# Side-chain replacements in a nanobody against an RND efflux pump membrane fusion protein

The target was the RND efflux pump membrane fusion protein barrel-sandwich domain-containing protein from Rhodobacterales.

Target sequence: MTLKPIVFLLALGPGAALAQEAERFDCLIDPSQVLEIGSATDGVIEQVFVSRGDSVKAGDMIAKLESKAEEAQLTYARERAQDMGPIEIARSKVTLLQKAADRATEMGKRNVMADAQVQEAQTSAEVAQLELRAAELDQNLAKLDLERVEAQLERREIRSPIDGIVITRMMGPGEYVYSQTPVAQLAQIDPLHVEVFLPTSMYDQVKAGQVARVYPAAPVGGEYDAKVIVVDKVFDAASDTFGVRLALANPEGKLPAGIDCTVSFPQP

Starting nanobody, numbered sequentially along the chain: QLQLVESGGGLVQAGGSMRLSCAASGSIRRYFTGWHRQAPGKQRELVAAIILRRPKYDDSVKGRFTISRDNTKNTVYLQMNSLKVEDTAVYYCARRPLRDRGKTYWGQGTQVTVSS

The two are predicted to dock like this:
């Protein structure tokens, strides 16, 4: 006996669609980060490479301090670290004196050379080996010094930690900066953050990871999906609301930040 | 520093209307704004609040009071209609950031007196 399928005939009349619009809540579209980028060290600004409205990527140089002394130190340290001359000299000396020690040892076995002369040749080869090790150590120390000088020069370069847009250039060439003086202000606009404040009665209806529909205010307009990333657990008793933050992807940077929006949370 | 200046208080007869203004020295877009009142011998109570464009009212003033904001003038208004003697109080504007739970800033207050 097969279970009879219950045929549920819905007479769907054409034109009687009762779609209830999901309630929309006011929101704000903001940058995900706003950073003031400053100098790691004191100095005079040689050049600023960005202007208001420029796009930058993480690692892009924003500004450079005057660094002639540090650049000269780098050139010297690099030359020292790359110089193989002392090692090549020491290796040649090892080769020469080890061959002489090998011959003296063989002549000593045949009683053709005095023991003192054999020992003198062996000692000279041992000293040459120690001189080679000293030259190798000196080169390793020069490579470490190069790393130190490179790090000092990096402190003269001001680079963006993020992909973003330059909001403000605060300093220009020829100005003196102290450590942590802001040089530029950056905004990350991919992703954007959407801030909304919901009635506390909705607390159980909104969860991290949920997708909501965001409607930027005119004239920007449009419809975008955004993902809930924060649901505040500390309520605002005066307004009877809790905050929700959504992430809104903006990979081409076309949606501006600092605008009003509305958002709806569709039922699953 | 953000400054709040209330204005618009005074004497009015019962059944009359009055509009209070709370002007800020800077942008109000990212702030919660509330109107509170304190009658003689009573505790300060919330009357109306606005978060973004969403108003909230105490039950005692629903239908009589309207809170609104003008972002271009950095001002929040409280339109008070059908005033009652019970509405007599010092009215305070309060403001705090929407995020990061900063300190609440209070205005100096404005007296509203409703005569019978």
């Amino acid at each position: 006996m097969t279970l009879k399928p219950i045929v549920f005939l819905l007479a769907l009349g054409p034109g009687a669609a009762l779609a209830q619009e999901a309630e929309r809540f006011d929101c704000l579209i903001d940058p995900s980060q706003v950073l003031e980028i400053g100098s790691a060290t004191d100095g005079v600004i040689e050049q600023v490479f960005v202007s208001r409205g420029d796009s930058v990527k993480a690692g892009d140089m924003i500004a450079k301090l005057e660094s002639k002394a540090e650049e000269a130190q780098l050139t010297y340290a690099r030359e020292r670290a790359q110089d193989m001359g002392p090692i090549e000299i020491a290796r040649s000396k090892v080769t020469l004196l080890q061959k002489a020690a090998d011959r003296a040892t063989e002549m000593g076995k045949r009683n053709v050379m005095a023991d003192a002369q054999v020992q003198e040749a062996q000692t000279s080869a041992e000293v040459a080996q120690l001189e080679l090790r000293a030259a190798e150590l000196d080169q390793n120390l020069a490579k470490l010094d190069l790393e130190r000088v490179e790090a000092q020069l990096e402190r003269r370069e001001i680079r963006s930690p993020i992909d973003g847009i330059v909001i403000t250039r605060m300093m220009g060439p020829g100005e003196y900066v102290y450590s942590q003086t802001p040089v530029a202000q950056l905004a990350q606009i991919d992703p954007l953050h959407v801030e909304v404040f919901l009635p506390t009665s909705m607390y159980d209806q909104v969860k991290a990871g949920q997708v909501a529909r965001v409607y930027p205010a005119a004239p920007v307009g449009g419809e975008y999906d955004a993902k809930v990333i924060v649901v505040d657990k500390v309520f605002d008793a005066a307004s009877d609301t809790f905050g929700v933050r959504l992430a809104l992807a903006n990979p081409e940077g076309k949606l501006p930040a600092g605008i009003d929006c509305t958002v709806s949370f569709p039922q699953p | 520093q953000l400054q709040l200046v209330e204005s618009g208080g005074g004497l009015v007869q019962a059944g009359g209307s009055m509009r209070l203004s709370c002007a800020a020295s800077g942008s109000i877009r990212r702030y919660f704004t509330g109107w509170h009142r304190q009658a003689p011998g009573k505790q300060r109570e919330l009357v109306a609040a606005i978060i973004l464009r969403r108003p909230k009212y105490d039950d005692s003033v629903k239908g009589r009071f309207t809170i609104s904001r003008d972002n271009t003038k950095n001002t929040v208004y409280l339109q008070m209609n059908s005033l009652k003697v019970e509405d007599t109080a010092v009215y305070y504007c309060a403001r705090r950031p929407l995020r990061d739970r900063g300190k609440t800033y209070w205005g100096q207050g404005t007296q509203v007196t409703v005569s019978s």

Every structure and binding outcome here was predicted by computation, and none was measured.

1. The first step paired p.Arg30Met in the binder's CDR1 with p.Lys56Tyr in CDR2. Arg30 had rested on target Leu28 and formed a salt bridge with target Asp30, while Lys56 had touched target Ser239 and Asp240. The predicted effect on binding was unfavorable, and the starting design remained the current lead. The variant could not be placed reliably. Losing the salt bridge may have hurt, but the two effects were inseparable.

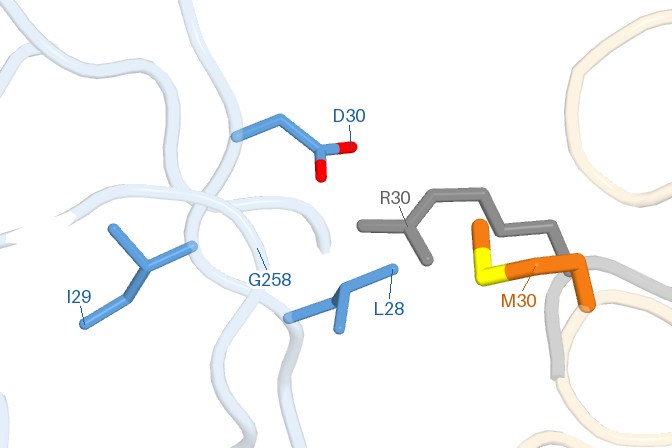
The binder's p.Arg30Met is shown with the old side chain gray, the new one orange, and target Leu28, Ile29, Asp30 and Gly258 blue. Each close-up shows one of several predicted models, with close polar atoms joined by dashes; the text counts only contacts that most of the models share.

2. On its own, p.Lys56Asn shortened the side chain beside target Ser239 and Asp240. The computed verdict was improved binding, and the replacement was kept. Asn56 still touched Ser239 and hydrogen-bonded to the backbone of target Ala238. Binder Ile51 also reached Ser239, although binder Arg53 lost its salt bridge to target Asp260. A short, neutral amide probably suited this loop's backbone better than a long lysine.

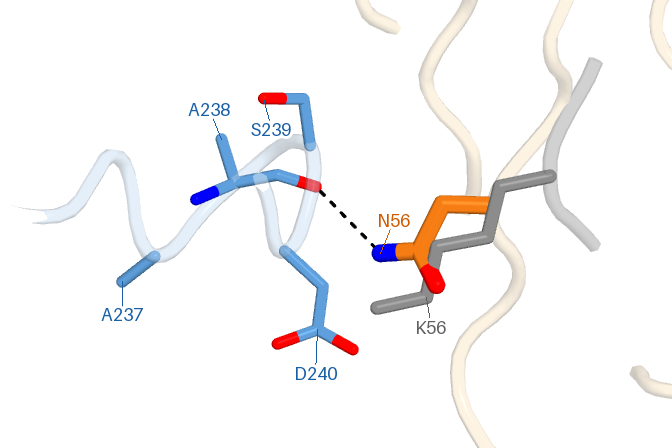
Replacement p.Lys56Asn is shown with target Ala238, Ser239 and Asp240.

3. In CDR1, p.Phe32Ile removed a ring that had lain against target Ala238 and Ser239. Against the current lead, modelled binding was stronger, and the replacement was carried forward. Ile32 retained the Ser239 contact, and binder Ala49 now met Ala238. Removing the ring may have let the target loop settle closer.

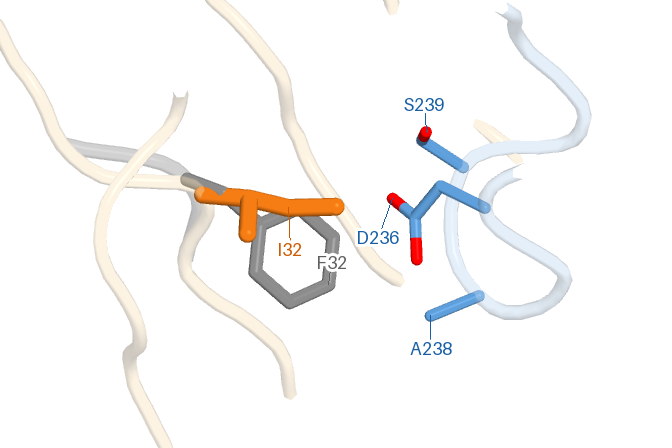
Replacement p.Phe32Ile is shown with target Asp236, Ala238 and Ser239.

4. In CDR2, p.Arg54Leu changed a residue that had leaned on target Pro199. It was predicted to render the binder less potent than the current lead and was dropped. Leu54 touched both Pro199 and target Thr241, so the contacts did not explain the decline.

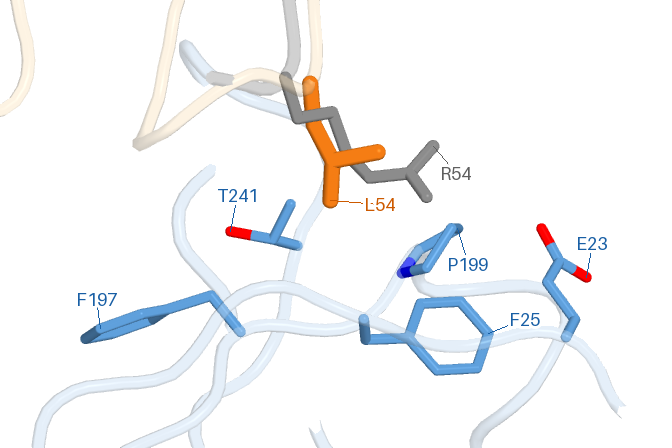
Replacement p.Arg54Leu is shown with target Pro199 and Thr241.

5. Next, p.Arg29Tyr in CDR1 accompanied p.Asn56Met. Arg29 had formed a salt bridge with target Asp260, and Asn56 had engaged target Ser239 and the Ala238 backbone. The variant was expected to bind far less tightly than the current lead and was discarded. No dependable binding arrangement emerged. Neither new side chain could reproduce the old polar interaction, so either might have been responsible.

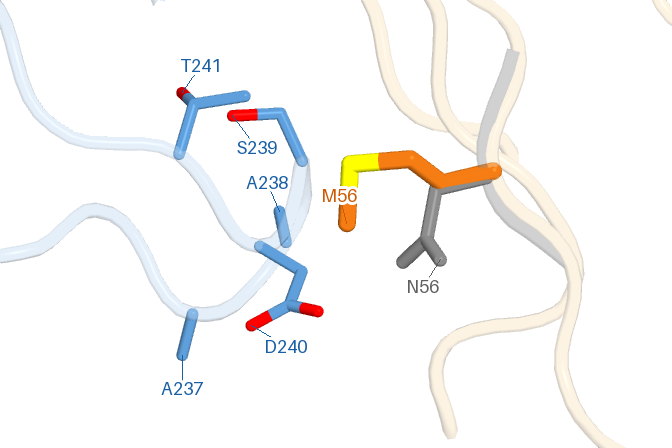
Replacement p.Asn56Met is laid onto the earlier design's pose, beside target Ala238, Ser239 and Asp240.

6. Two CDR2 replacements, p.Ile51Leu and p.Arg54Thr, came together. Ile51 had contacted target Phe197 and Ser239, and Arg54 target Pro199. Carrying both, the binder was greatly impaired in predicted binding, and the current lead stood. Its position on the target was uncertain. Altered branching at 51, or lost length and charge at 54, could have spoiled the fit.

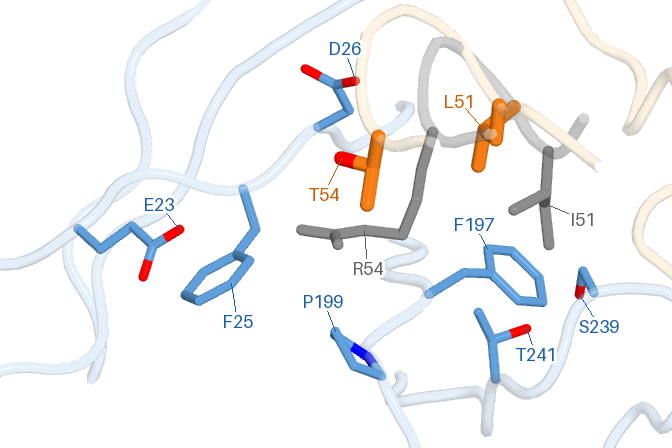
Replacements p.Ile51Leu and p.Arg54Thr are shown with target Phe197, Pro199 and Ser239.

7. With p.Ile32Ala, the side chain touching target Ser239 shrank to a methyl group. The computed effect on binding was about neutral, and Ile32 stayed. Ala32 made no lasting contact. In CDR3, binder Asp100 gained a salt bridge to target Arg245, while binder Arg99 lost its bridge to target Asp30 and its packing against target Glu195. Either the isoleucine contact mattered little or these shifts offset its loss.

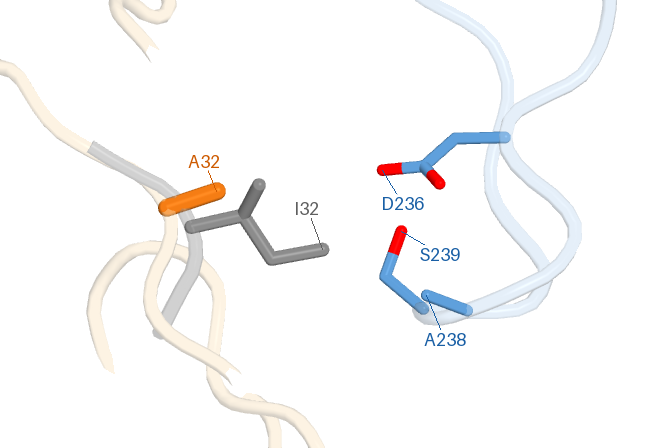
Replacement p.Ile32Ala is shown with target Asp236, Ala238 and Ser239.

8. Replacement p.Arg30Leu removed the arginine that had lain on target Leu28 and paired with target Asp30. The modelled verdict was worsened binding, so Arg30 was retained. Leu30 only grazed Leu28 and could form no salt bridge, suggesting that this site rewarded arginine's reach and charge over hydrophobicity alone.

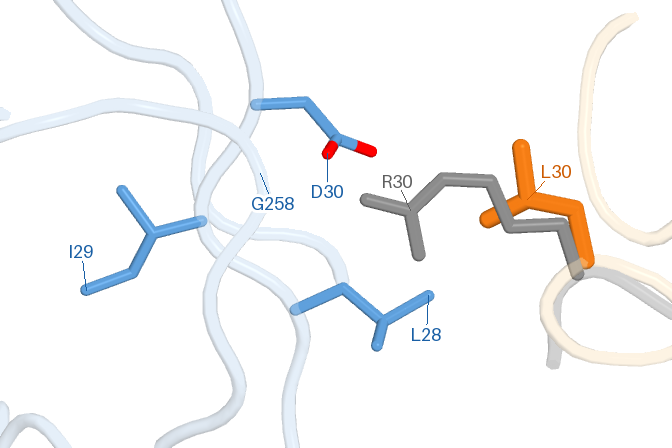
Replacement p.Arg30Leu is shown with target Leu28 and Asp30.

9. Replacement p.Asn56Asp put a carboxylate where an amide had touched target Ser239 and bonded to the Ala238 backbone. Compared with the current lead, predicted binding was far weaker, and Asn56 stayed. The complex could not be modelled with confidence. Aspartate is similar in size but lacks the amide's hydrogen-bond donor, and its charge was probably unwelcome near target Asp236 and Asp240.

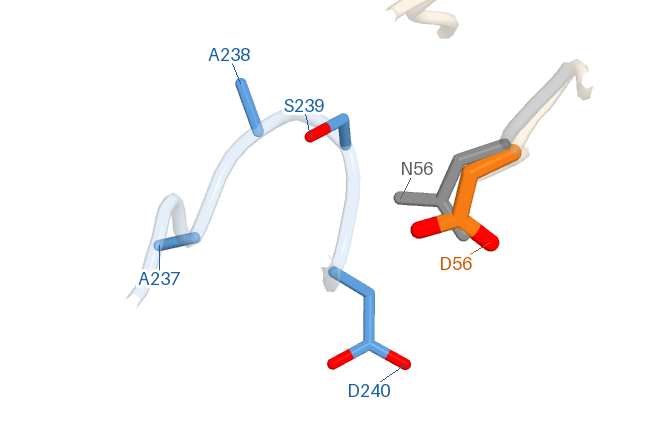
Replacement p.Asn56Asp is laid onto the earlier design's pose, beside target Ala238, Ser239 and Asp240.

10. With p.Arg54Tyr, an aromatic ring replaced the arginine resting on target Pro199. The change was computed to make the binder much less potent than the current lead and was not kept. Tyr54 left Pro199 and merely brushed target Phe25, Asp26 and Phe197. A flexible, positive side chain may have suited this generally acidic surface better.

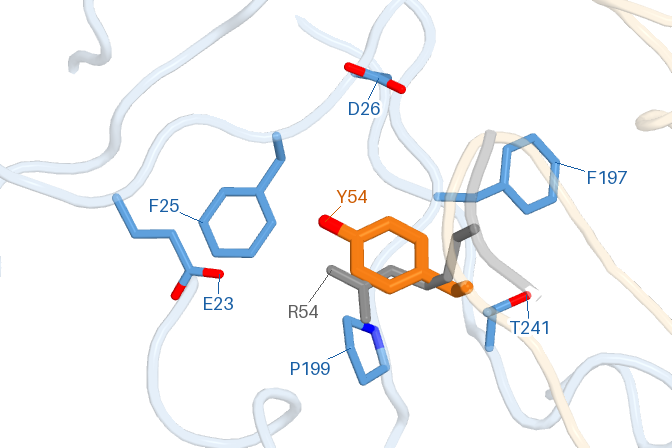
Replacement p.Arg54Tyr is shown with target Phe25, Asp26, Phe197 and Pro199.

11. Replacement p.Ile51His altered the CDR2 residue seated against target Phe197 and Ser239. This variant was expected to bind much less tightly than the current lead and was set aside. It had no trustworthy placement. A polar ring was plausibly a poor substitute for a branched hydrocarbon against Phe197.

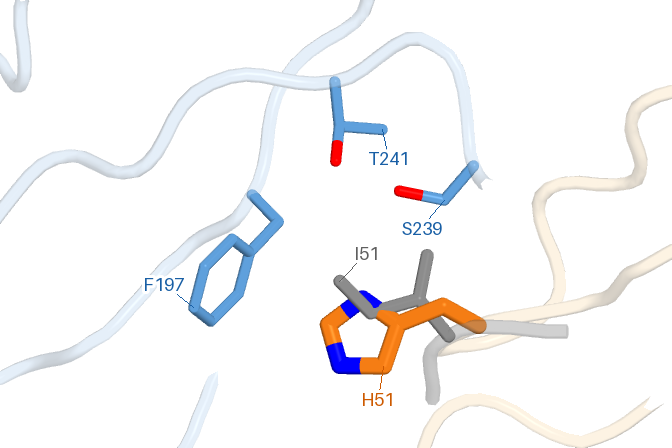
Replacement p.Ile51His is shown with target Phe197, Ser239 and Thr241.

12. This step combined p.Arg53His and p.Asn56Thr in CDR2. Arg53 had packed against target Asp26 in a salt bridge, and Asn56 had engaged target Ala238 and Ser239. With both replacements, modelled binding was severely impaired relative to the current lead, and neither was kept. His53 touched Asp26 without the bridge, while Thr56 stayed against Ser239 and bonded to its backbone instead of Ala238's. Either shift could have been costly.

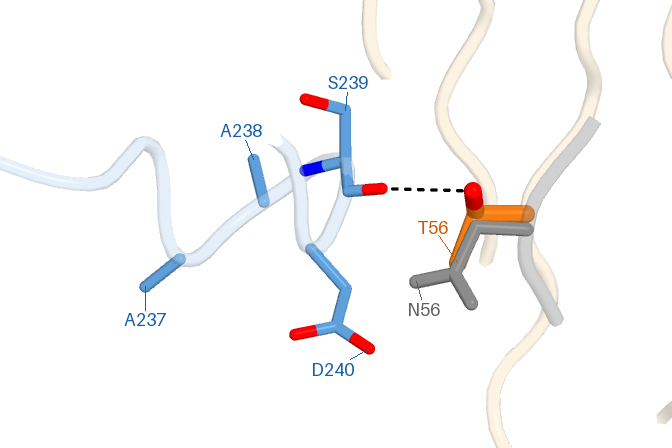
Replacement p.Asn56Thr is shown with target Ala238, Ser239 and Asp240.

13. In CDR3, p.Arg99Glu reversed the charge of a residue that had formed salt bridges with target Asp30 and Glu195, close to target Arg245. The predicted effect on binding was strongly unfavorable, and Arg99 stayed. Glu99 found no stable partner, although binder Ile32 gained contact with target Asp236, and binder Arg54 with target Phe25. Repulsion from the acids likely outweighed any attraction to Arg245.

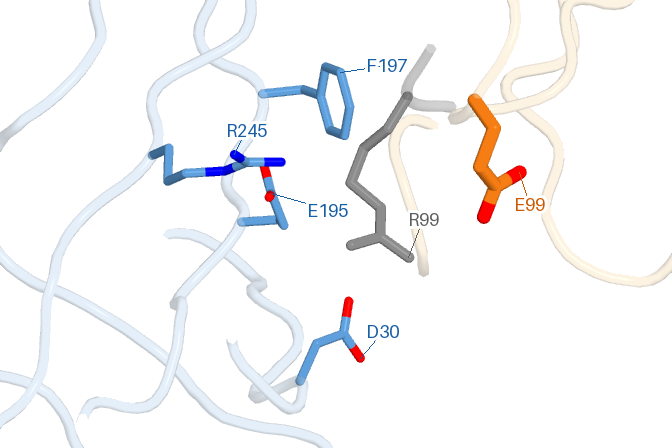
Replacement p.Arg99Glu is shown with target Asp30, Glu195 and Arg245.

14. Replacement p.Ala49Gln enlarged a CDR2 residue that had sat against target Ala238. The computed verdict was greatly worsened binding, leaving the current lead unchanged. No reliable complex was obtained. Glutamine probably needed more room than the target loop allowed.

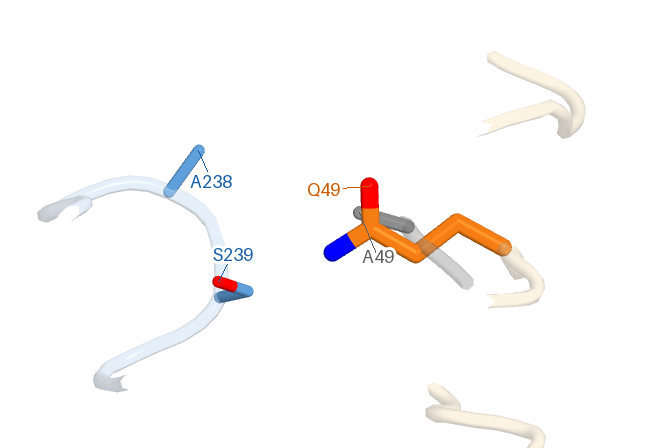
Replacement p.Ala49Gln is shown with target Ala238 and Ser239.

15. In CDR1, p.Ile32Leu came with p.Thr33Leu. Ile32 had touched target Ser239, whereas Thr33 had no persistent target contact. Against the current lead, predicted binding was stronger, and both were adopted. Leu32 only skimmed target Asp236, Ala238 and Ser239, and Leu33 made no lasting contact. Binder Arg99 gained packing against target Phe197 and traded its salt bridge with target Asp30 for one with target Asp232. The benefit may have been indirect, and neither replacement could be credited alone.

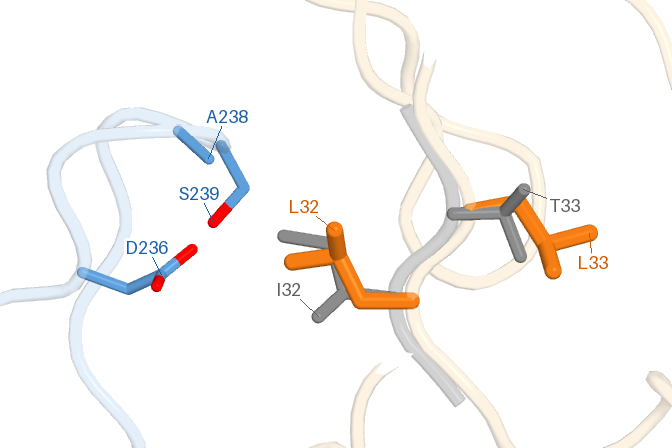
Replacements p.Ile32Leu and p.Thr33Leu are shown with target Asp236, Ala238 and Ser239.

16. Replacement p.Leu32His introduced a ring where leucine had lightly touched target Asp236, Ala238 and Ser239. It was predicted to leave the binder less potent than the current lead, so Leu32 remained. His32 lay against Ser239, as phenylalanine once had. Rings seemed to fit beside this loop less well than aliphatic side chains.

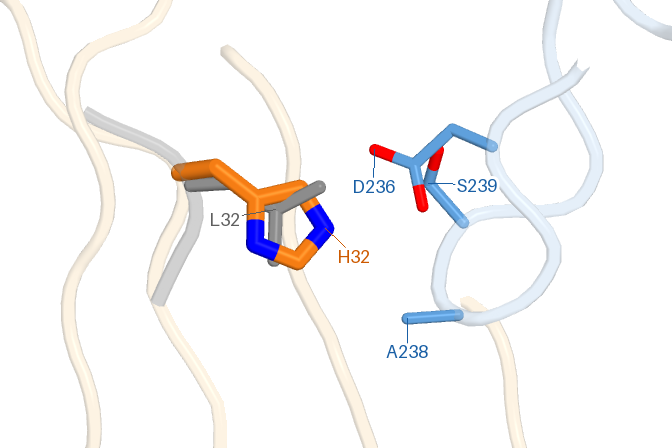
Replacement p.Leu32His is shown with target Asp236, Ala238 and Ser239.

17. Replacement p.Arg99Gln neutralized a residue that had packed against target Glu195 and Phe197 and formed salt bridges with target Glu195 and Asp232. The variant was expected to bind about as well as the current lead, which was retained. Gln99 made only glancing contact with target Asp30 and Glu195. Set beside the glutamate result, this suggested that avoiding negative charge mattered more than keeping the bridges.

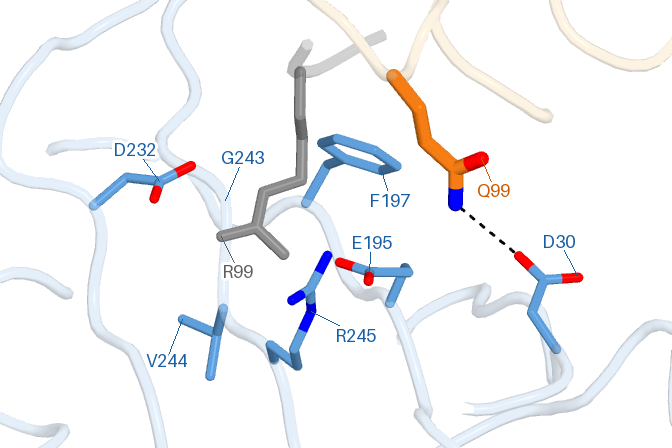
Replacement p.Arg99Gln is shown with target Asp30, Glu195, Phe197 and Asp232.

The best design overall came from step 15 and differed from the start by p.Phe32Leu, p.Thr33Leu and p.Lys56Asn. Its predicted binding was far better than the starting nanobody's, with moderate confidence in the modelled interface.

Final sequence: QLQLVESGGGLVQAGGSMRLSCAASGSIRRYLLGWHRQAPGKQRELVAAIILRRPNYDDSVKGRFTISRDNTKNTVYLQMNSLKVEDTAVYYCARRPLRDRGKTYWGQGTQVTVSS

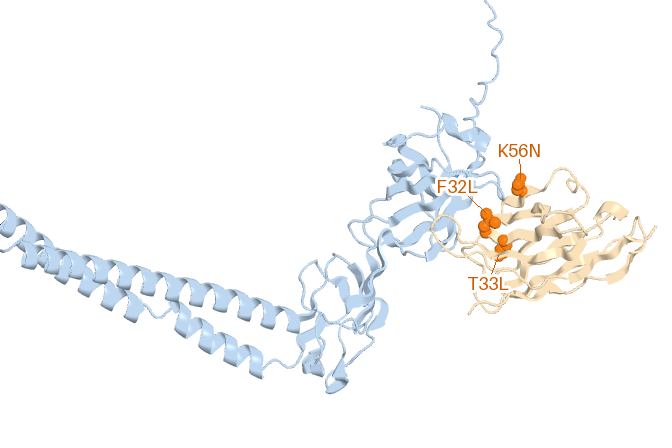
The whole final complex is shown with the target pale blue, the binder pale orange, and side chains that differ from the start as orange spheres.

The predictions favored a binder that met this acidic surface with positive or neutral side chains. Arginine was preferred at binder position 30, against target Leu28 and Asp30, and at 54, against target Pro199. Binder Arg29, Arg53 and Arg96 formed salt bridges with target Asp260, Asp26 and Asp236, respectively, although none was tested alone. Binder position 99 accepted arginine or glutamine.

Around target Ala238 and Ser239, the predictions favored a neutral hydrogen-bonding asparagine at binder position 56, a small alanine at 49, and an aliphatic residue at 32, best as Leu32 together with Leu33. Hydrophobic isoleucine suited binder position 51, against target Phe197. Binder Leu46, Leu52 and Leu98 supplied further packing but were never varied. The binder changes to avoid, on these predictions, were acids at 56 or 99, rings at 32, 51 or 54, added bulk at 49, and leucine in place of arginine at 30 or 54.